A histidine sits midway along a largely hydrophobic helical surface, with a phenylalanine about two turns to one side and a proline-bearing loop to the other. This is the binding site on the target, an arthropod transformation/transcription domain-associated protein-like sequence, perhaps a single domain. The starting binder is a 78-residue minibinder of two helices joined by a loop. All structures and effects described here come from computation, not from experiment.

Target: MALTGMFVAAAIKELRAVVLPFMAALVRHYTMVAVSQQCGPFASMGRQNKLQGMDPLVLVDALVAIMGHEEKELCKPGHLALMIILDTATIILSSKERACKLPFLEYLAERMCSLCYERAWYAKLGGCISLKFLFERMTLKWVFAHQYLFLRALLFVMMDLTGEVSSGAVDMAKSNLEKMLTLCGTPIIPDGTNKELIDAQTKSLHEVIQELVRQVTSPNTCVREQVCISTKLIG

Starting binder: SEEEEKKRYRKLAFKYIKQLFELVEKKNKALEKIEEEYAKNGKITEKIEKLIDKYNELAEKYEEIADKNEEALIKAFK

Structure prediction before any mutation:
Amino acid sequence: MALTGMFVAAAIKELRAVVLPFMAALVRHYTMVAVSQQCGPFASMGRQNKLQGMDPLVLVDALVAIMGHEEKELCKPGHLALMIILDTATIILSSKERACKLPFLEYLAERMCSLCYERAWYAKLGGCISLKFLFERMTLKWVFAHQYLFLRALLFVMMDLTGEVSSGAVDMAKSNLEKMLTLCGTPIIPDGTNKELIDAQTKSLHEVIQELVRQVTSPNTCVREQVCISTKLIG
Amino acid sequence: SEEEEKKRYRKLAFKYIKQLFELVEKKNKALEKIEEEYAKNGKITEKIEKLIDKYNELAEKYEEIADKNEEALIKAFK
Repeated sequence: MALTGMFVAAAIKELRAVVLPFMAALVRHYTMVAVSQQCGPFASMGRQNKLQGMDPLVLVDALVAIMGHEEKELCKPGHLALMIILDTATIILSSKERACKLPFLEYLAERMCSLCYERAWYAKLGGCISLKFLFERMTLKWVFAHQYLFLRALLFVMMDLTGEVSSGAVDMAKSNLEKMLTLCGTPIIPDGTNKELIDAQTKSLHEVIQELVRQVTSPNTCVREQVCISTKLIG
Repeated sequence: SEEEEKKRYRKLAFKYIKQLFELVEKKNKALEKIEEEYAKNGKITEKIEKLIDKYNELAEKYEEIADKNEEALIKAFK
């Protein structure tokens, strides 16, 4: 069964009770395969994937399609799948930090950012929803490592190049950006154990400021206004 | 009738979904055993090779039933 079709079926009221448990089990299975391939027995032994029929990147591509879909009710099963992926990886690895370092989650983050650059308003909105999930659920260190990538994507959404009625996507992009910048600009109190986190924050702040400086002369009025707001938030 | 045929295919699709769920749980269990054995031995053992064979047997059955389920869903909901 095509993965996209399963997510569609999970959003249909008549099918949901039967399909949701299956969707959860299948998403969990793909995540277990990804962990096995990237951290487990198949990662370092030089063996090609001996497990038939399950490519974790296919799951990621299906989720990207679902989150970017015109029918926004599909974001509900898509969001649940994202939660299951992170929870399953965290449980198997006994560490959210190790889970956040999985290569297929880096691929997922890149693919979700790519939705922000798509033309369609519903793809841009799906990208913003997905980045909100990542911002809220990944480790703070991971968030700092990706804030520059997310800043660029969210500023692009705010350009609103198509002039569509998708004010929802623009509004969400503004909200996400302001929340992320607040984290970047909020001092972390040194306690002897958090030097790496503070270093990550400092690097993120440097990259964010450089991008805001580049964008100060943007030809887009909305972007220039957001740069002014963002500069005030950082202080 | 057309409506009775669609109802039959809907029931068939639910039956396949239950079978697919059971197959996924068995595949997950096989993977868990592979991970446990590898953690104990630090290498791919003969026991792990047999578990991989079992996993792939389940994967083939999964794909067969998944194809039938897709066909049933199409006929049930057009």

Each mutant is made from, and compared with, the best design so far, called the incumbent.

The first mutant combines L20W and N56H. Binder Leu20, in helix 1, packs against target Phe22, while Asn56, in helix 2, hydrogen-bonds to the target backbone at Lys50 and Gln52. The mutant ranks far lower, and no reliable complex emerges. Either the bulky indole or disturbed hydrogen bonding could be responsible.

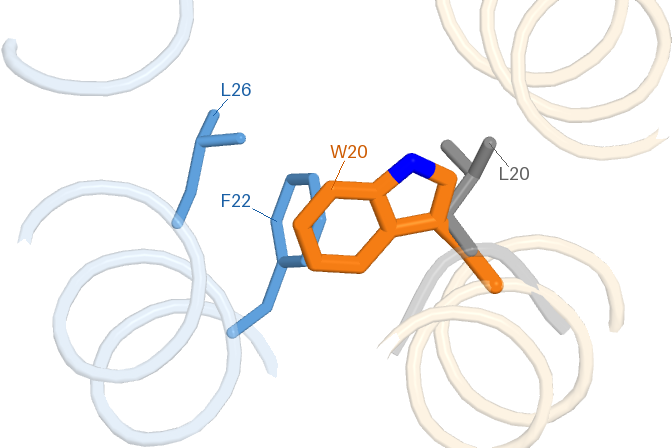
L20W overlaid on the incumbent's pose near Phe22 and Leu26, with the old side chain gray, the new one orange and target residues blue. Each close-up shows one of several predicted models, with close polar atoms joined by dashes; the text follows the consensus of the predictions, so the two can differ.

V24A shortens a helix 1 valine that rests on target Ala25, Leu26 and His29. A much weaker binder is expected, and its placement is uncertain. Losing two methyl groups probably leaves a cavity in the middle of the interface.

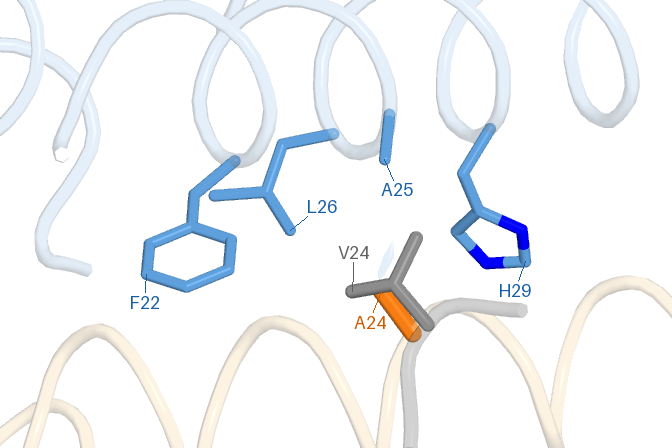
V24A beside target Phe22, Ala25, Leu26 and His29.

The next mutant pairs V24A with E63I, replacing a helix 2 glutamate that only grazes target Gly53. It underperforms badly in silico, again without a dependable pose. Since V24A does this alone, little can be said about Ile63 except that it offers no rescue.

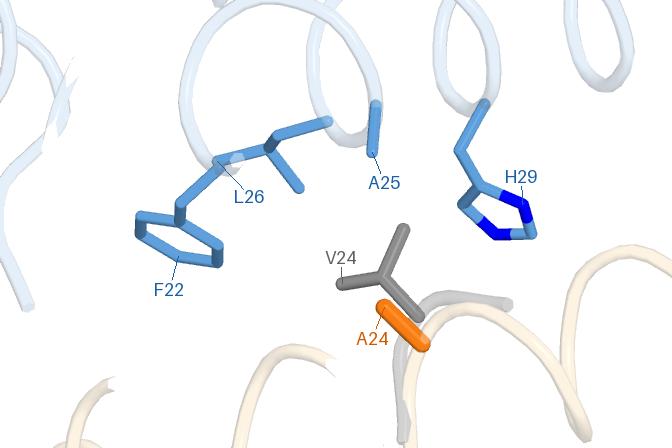
V24A overlaid on the incumbent's pose near target Ala25, Leu26 and His29.

L20V puts a shorter, β-branched residue in place of the leucine touching target Phe22. The edit is predicted to be strongly deleterious, leaving the binding mode unresolved. Valine may lack leucine's fit against the ring, and it is also a poorer helix former.

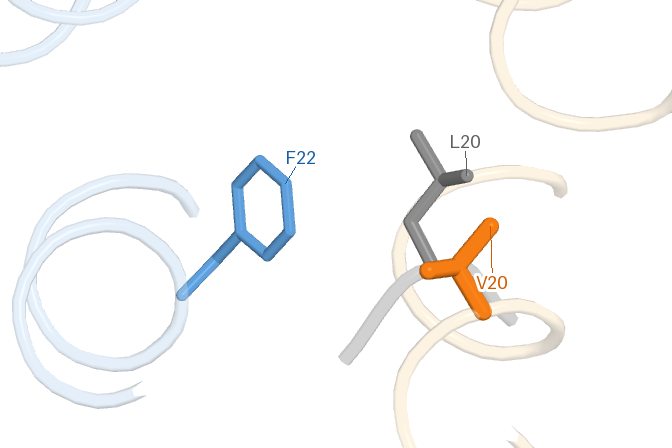
L20V overlaid on the incumbent's pose beside target Phe22.

One turn away, binder Ile17 contacts target Val18 and Phe22. Changing it through I17M gives a mutant that ranks much lower and has no convincing placement. Hydrophobicity alone seems insufficient here, with the flexible methionine perhaps failing to reproduce isoleucine's compact shape.

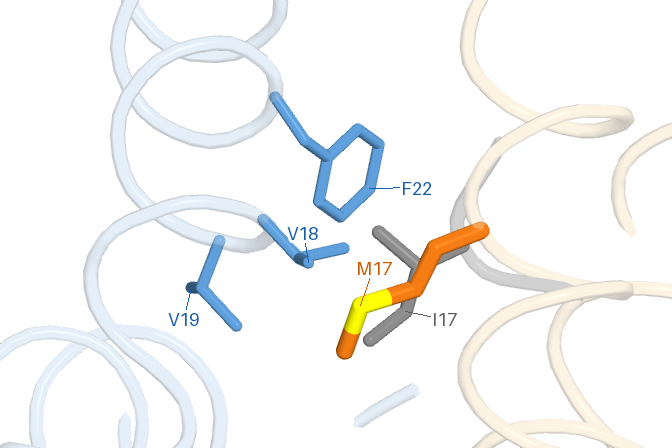
I17M overlaid on the incumbent's pose near target Val18, Val19 and Phe22.

I52F and E60A both alter helix 2, where Ile52 lies against target Phe42 and Lys50, and Glu60 brushes target Gln52. Predicted binding is far weaker, with no trustworthy pose. Crowding by the new ring is plausible, although neither edit is tested alone.

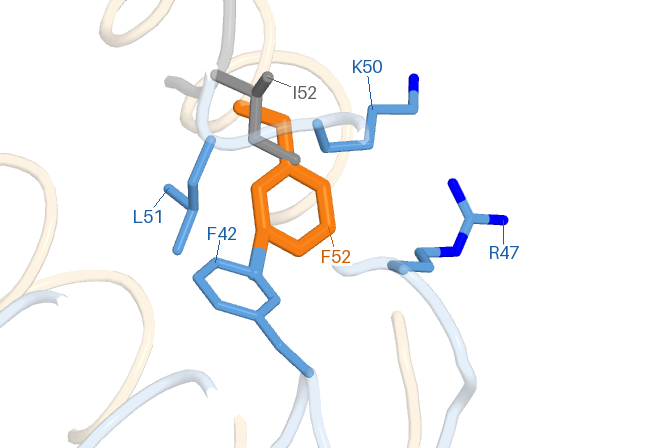
I52F among target Phe42, Arg47, Lys50 and Leu51.

Y38S and Y55Q replace two binder tyrosines. Tyr38 covers target Pro41, while Tyr55 hydrogen-bonds to target His29 and packs against it and Leu51. This pair ranks far below the incumbent and cannot be placed with confidence. Both edits give up aromatic surface, so the cost could lie with either.

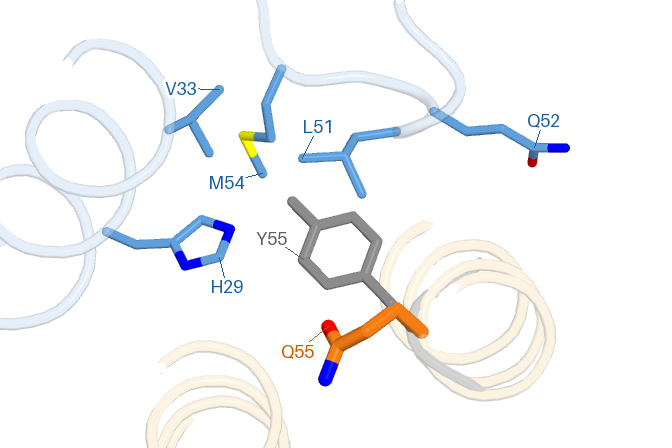
Y55Q overlaid on the incumbent's pose near target His29, Val33 and Leu51.

K18R exchanges a helix 1 lysine that has no persistent contact with the target. The edit is predicted to be beneficial, and the mutant becomes the incumbent. Arginine makes no lasting contact either, so the interface does not explain the gain.

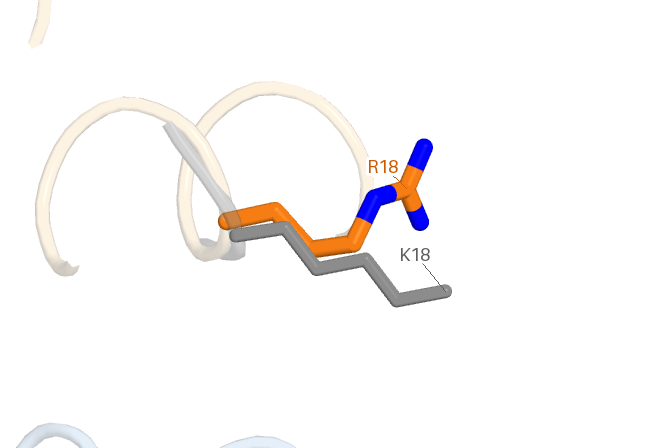
K18R, with no target residue near enough to be drawn.

A59K lengthens a helix 2 alanine that lightly touches target Gln52. The result is expected to be a far weaker binder, with no well-defined pose. Alanine's slight contact may conceal a tight space that cannot take a long, charged side chain.

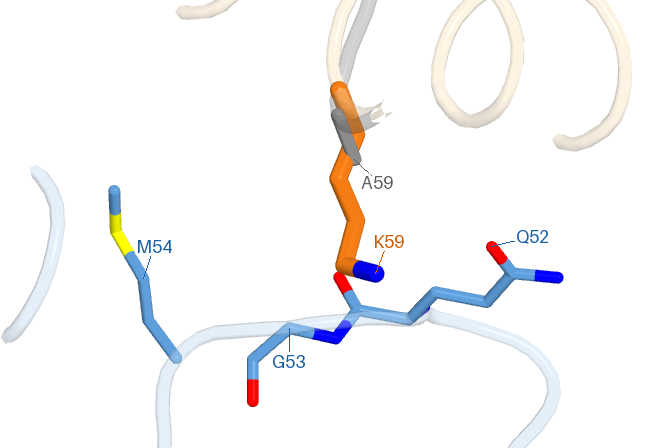
A59K overlaid on the incumbent's pose near target Gln52, Gly53 and Met54.

E35M and F77M act at opposite ends of the interface. Binder Glu35 hydrogen-bonds to target Ser36, and Phe77, near the C-terminus, leans on target Leu15. The mutant outperforms the incumbent by a wide margin in silico and replaces it. Met35 packs against target Val35, Ser36 and Pro41, whereas Met77 has no steady partner in this model. Binder Asn28 gains a hydrogen bond to the target backbone at Ala25, and Val24 loses contact with target His29. Nonpolar packing may suit position 35 better than a charge does, but the edits' contributions cannot be separated.

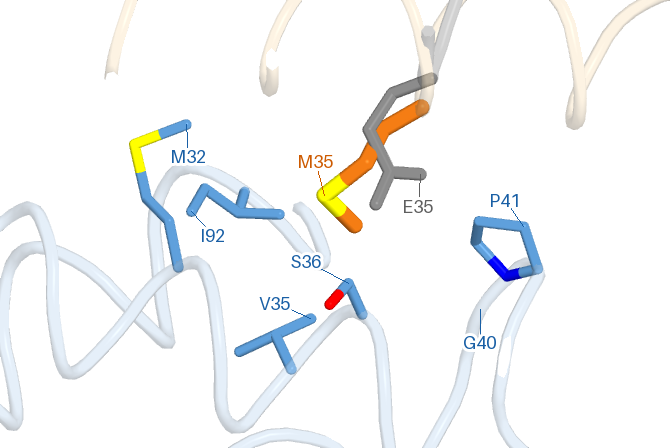
E35M beside target Met32, Val35, Ser36 and Pro41.

L20F offers target Phe22 an aromatic neighbor in place of the binder's leucine. It ranks far lower, and the complex is no longer predicted reliably. With both smaller and larger replacements faring poorly, this position appears to need leucine's particular shape.

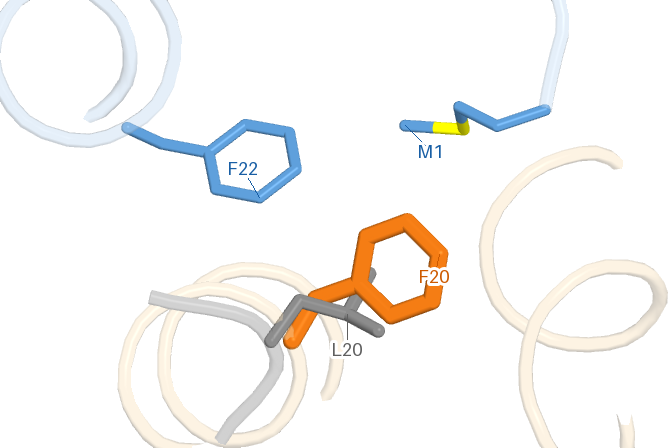
L20F near target Met1 and Phe22.

V24H puts an imidazole where the binder's valine now touches target Ala25 and Leu26. A strongly deleterious effect is predicted, with no credible pose. Histidine is probably too large and polar for a space that alanine underfills.

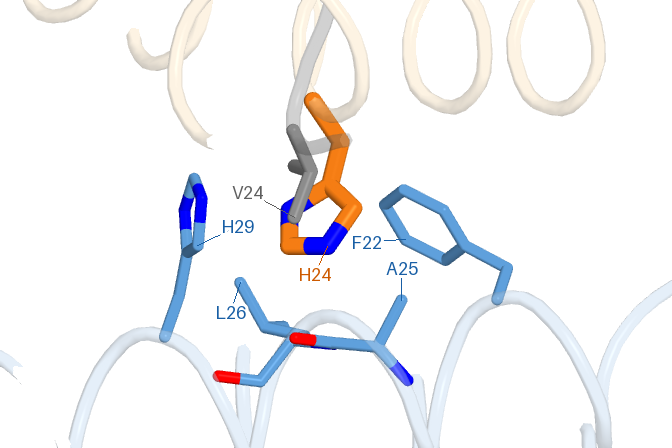
V24H facing target Phe22, Ala25, Leu26 and His29.

N28W comes with N69Q. Binder Asn28 hydrogen-bonds to target His29 and the Ala25 backbone and packs on His29 and Met32, while Asn69 scarcely reaches target Met1. The mutant underperforms in silico. It adopts a different pose, with Trp28 against target Met1, Leu3, Phe22 and Leu26, and Gln69 against Met32. Asparagine's hydrogen bonds may help set the original orientation, though N28W is not isolated.

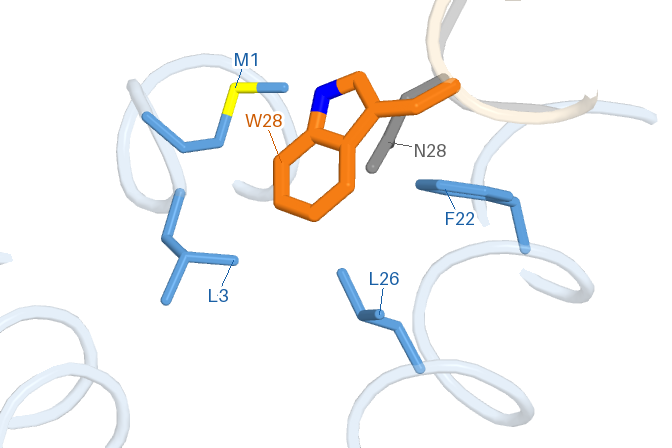
N28W near target Met1, Leu3, Phe22 and Leu26, with the incumbent superimposed on the mutant.

L20V returns alongside N56W, altering the binder's contact with target Phe22 and its hydrogen bonds to the Lys50 and Gln52 backbone. Much weaker binding is expected. Val20 still touches Phe22, and Trp56 packs on target Phe42, Asn49 and Gln52, but those hydrogen bonds vanish, as does the salt bridge from binder Glu49 to target Lys50. New packing around the target loop apparently cannot compensate, although L20V alone could account for the drop.

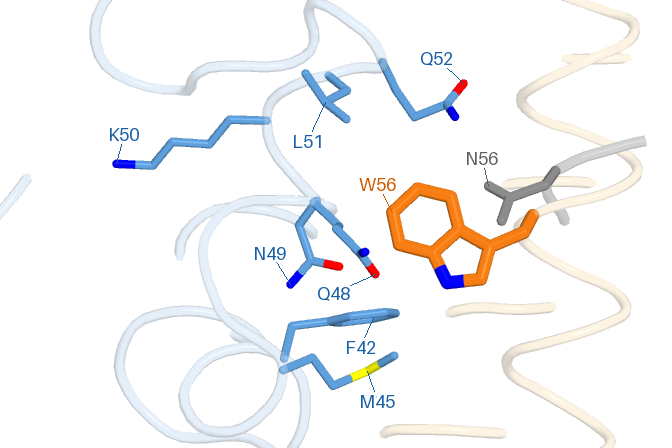
N56W near target Phe42, Asn49, Lys50 and Gln52.

Y38Q replaces the binder tyrosine lying over target Gly40 and Pro41. This mutant ranks lower. Gln38 reaches target Pro41 and Phe42, but binder Ile44 loses contact with the former and Ile52 with the latter, and a salt bridge from binder Glu25 to target Arg28 disappears. A flat ring probably seats against proline better than a flexible amide does.

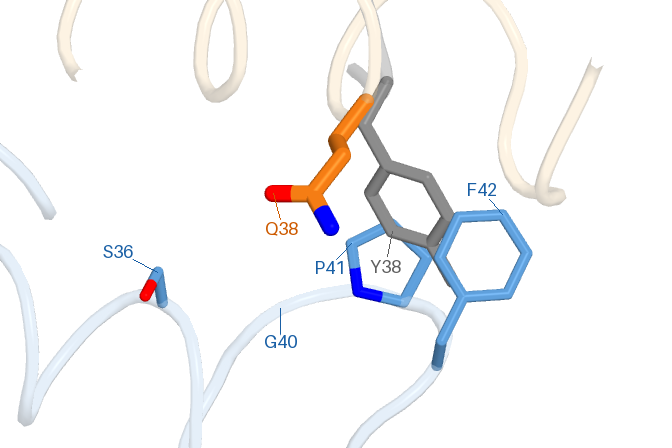
Y38Q beside target Ser36, Gly40, Pro41 and Phe42.

K27M removes the charge from a helix 1 lysine that packs against target His29. The mutant is expected to be a stronger binder and takes over as incumbent. Met27 keeps that contact and adds target Met54. Farther away, binder Arg10, Glu70 and Leu73 pick up target Leu15, Ala2 and Ala9, respectively, while Ala59 leaves target Gln52. Methionine likely preserves lysine's reach while better suiting a partly nonpolar environment.

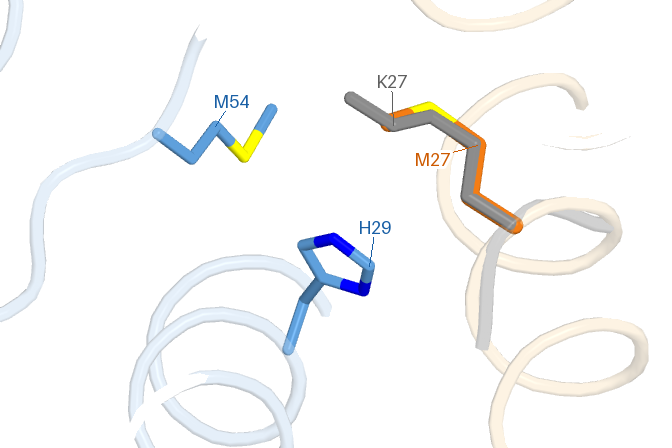
K27M beside target His29 and Met54.

E70R and L73W change the helix 2 residues touching target Ala2 and Ala9, respectively. Together they are predicted to be essentially neutral, and the incumbent stays. Arg70 finds no stable partner and Trp73 touches target Leu15, while binder Arg10 loses Leu15 and Met77 loses target Ala9 and Ile12. The tryptophan seems to trade contacts rather than add them.

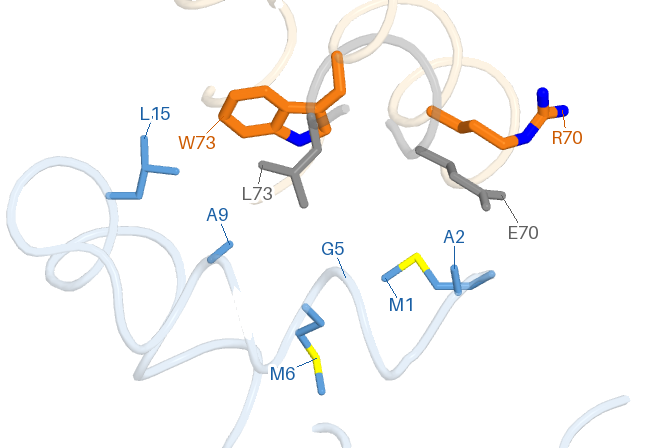
L73W and E70R near target Ala2, Ala9 and Leu15.

The best design overall carries K18R, K27M, E35M and F77M. It ranks far above the start and has a confidently predicted interface, in which Met77 now nestles against target Val8, Ala9, Ile12 and Leu15.

Final binder: SEEEEKKRYRKLAFKYIRQLFELVEKMNKALEKIMEEYAKNGKITEKIEKLIDKYNELAEKYEEIADKNEEALIKAMK

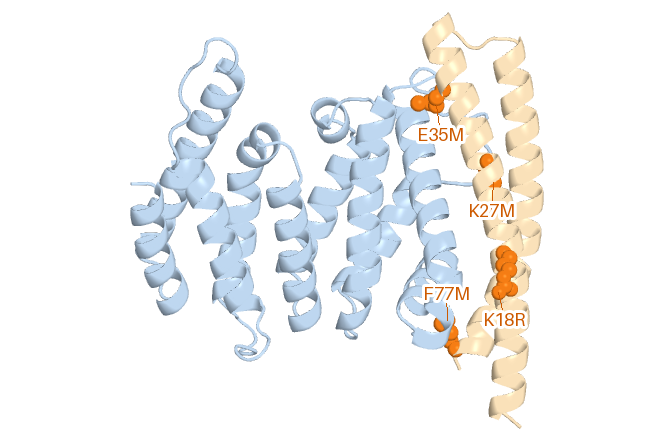
The final complex, with the target pale blue, the binder pale orange and the changed side chains as orange spheres.

For this target, the predictions favor closely fitted aliphatic residues along the helix bearing Phe22: isoleucine at binder position 17, leucine at 20 and valine at 24. Binder Phe14, Phe21, Leu31 and Tyr62 extend the modelled hydrophobic face but remain untested. Around target His29, the preferred designs retain the hydrogen bonds of Asn28 and Tyr55 and place methionine at 27. Along the target loop they keep an aromatic ring at 38, isoleucine at 52, a backbone-binding asparagine at 56 and a small residue at 59. Methionines at 35 and 77 are favored as a pair, and arginine at 18 for reasons the contacts do not reveal. The predictions argue against reshaping the aliphatic core, placing a long charged side chain at 59 and, less conclusively, exchanging the hydrogen-bonding asparagines for bulky rings.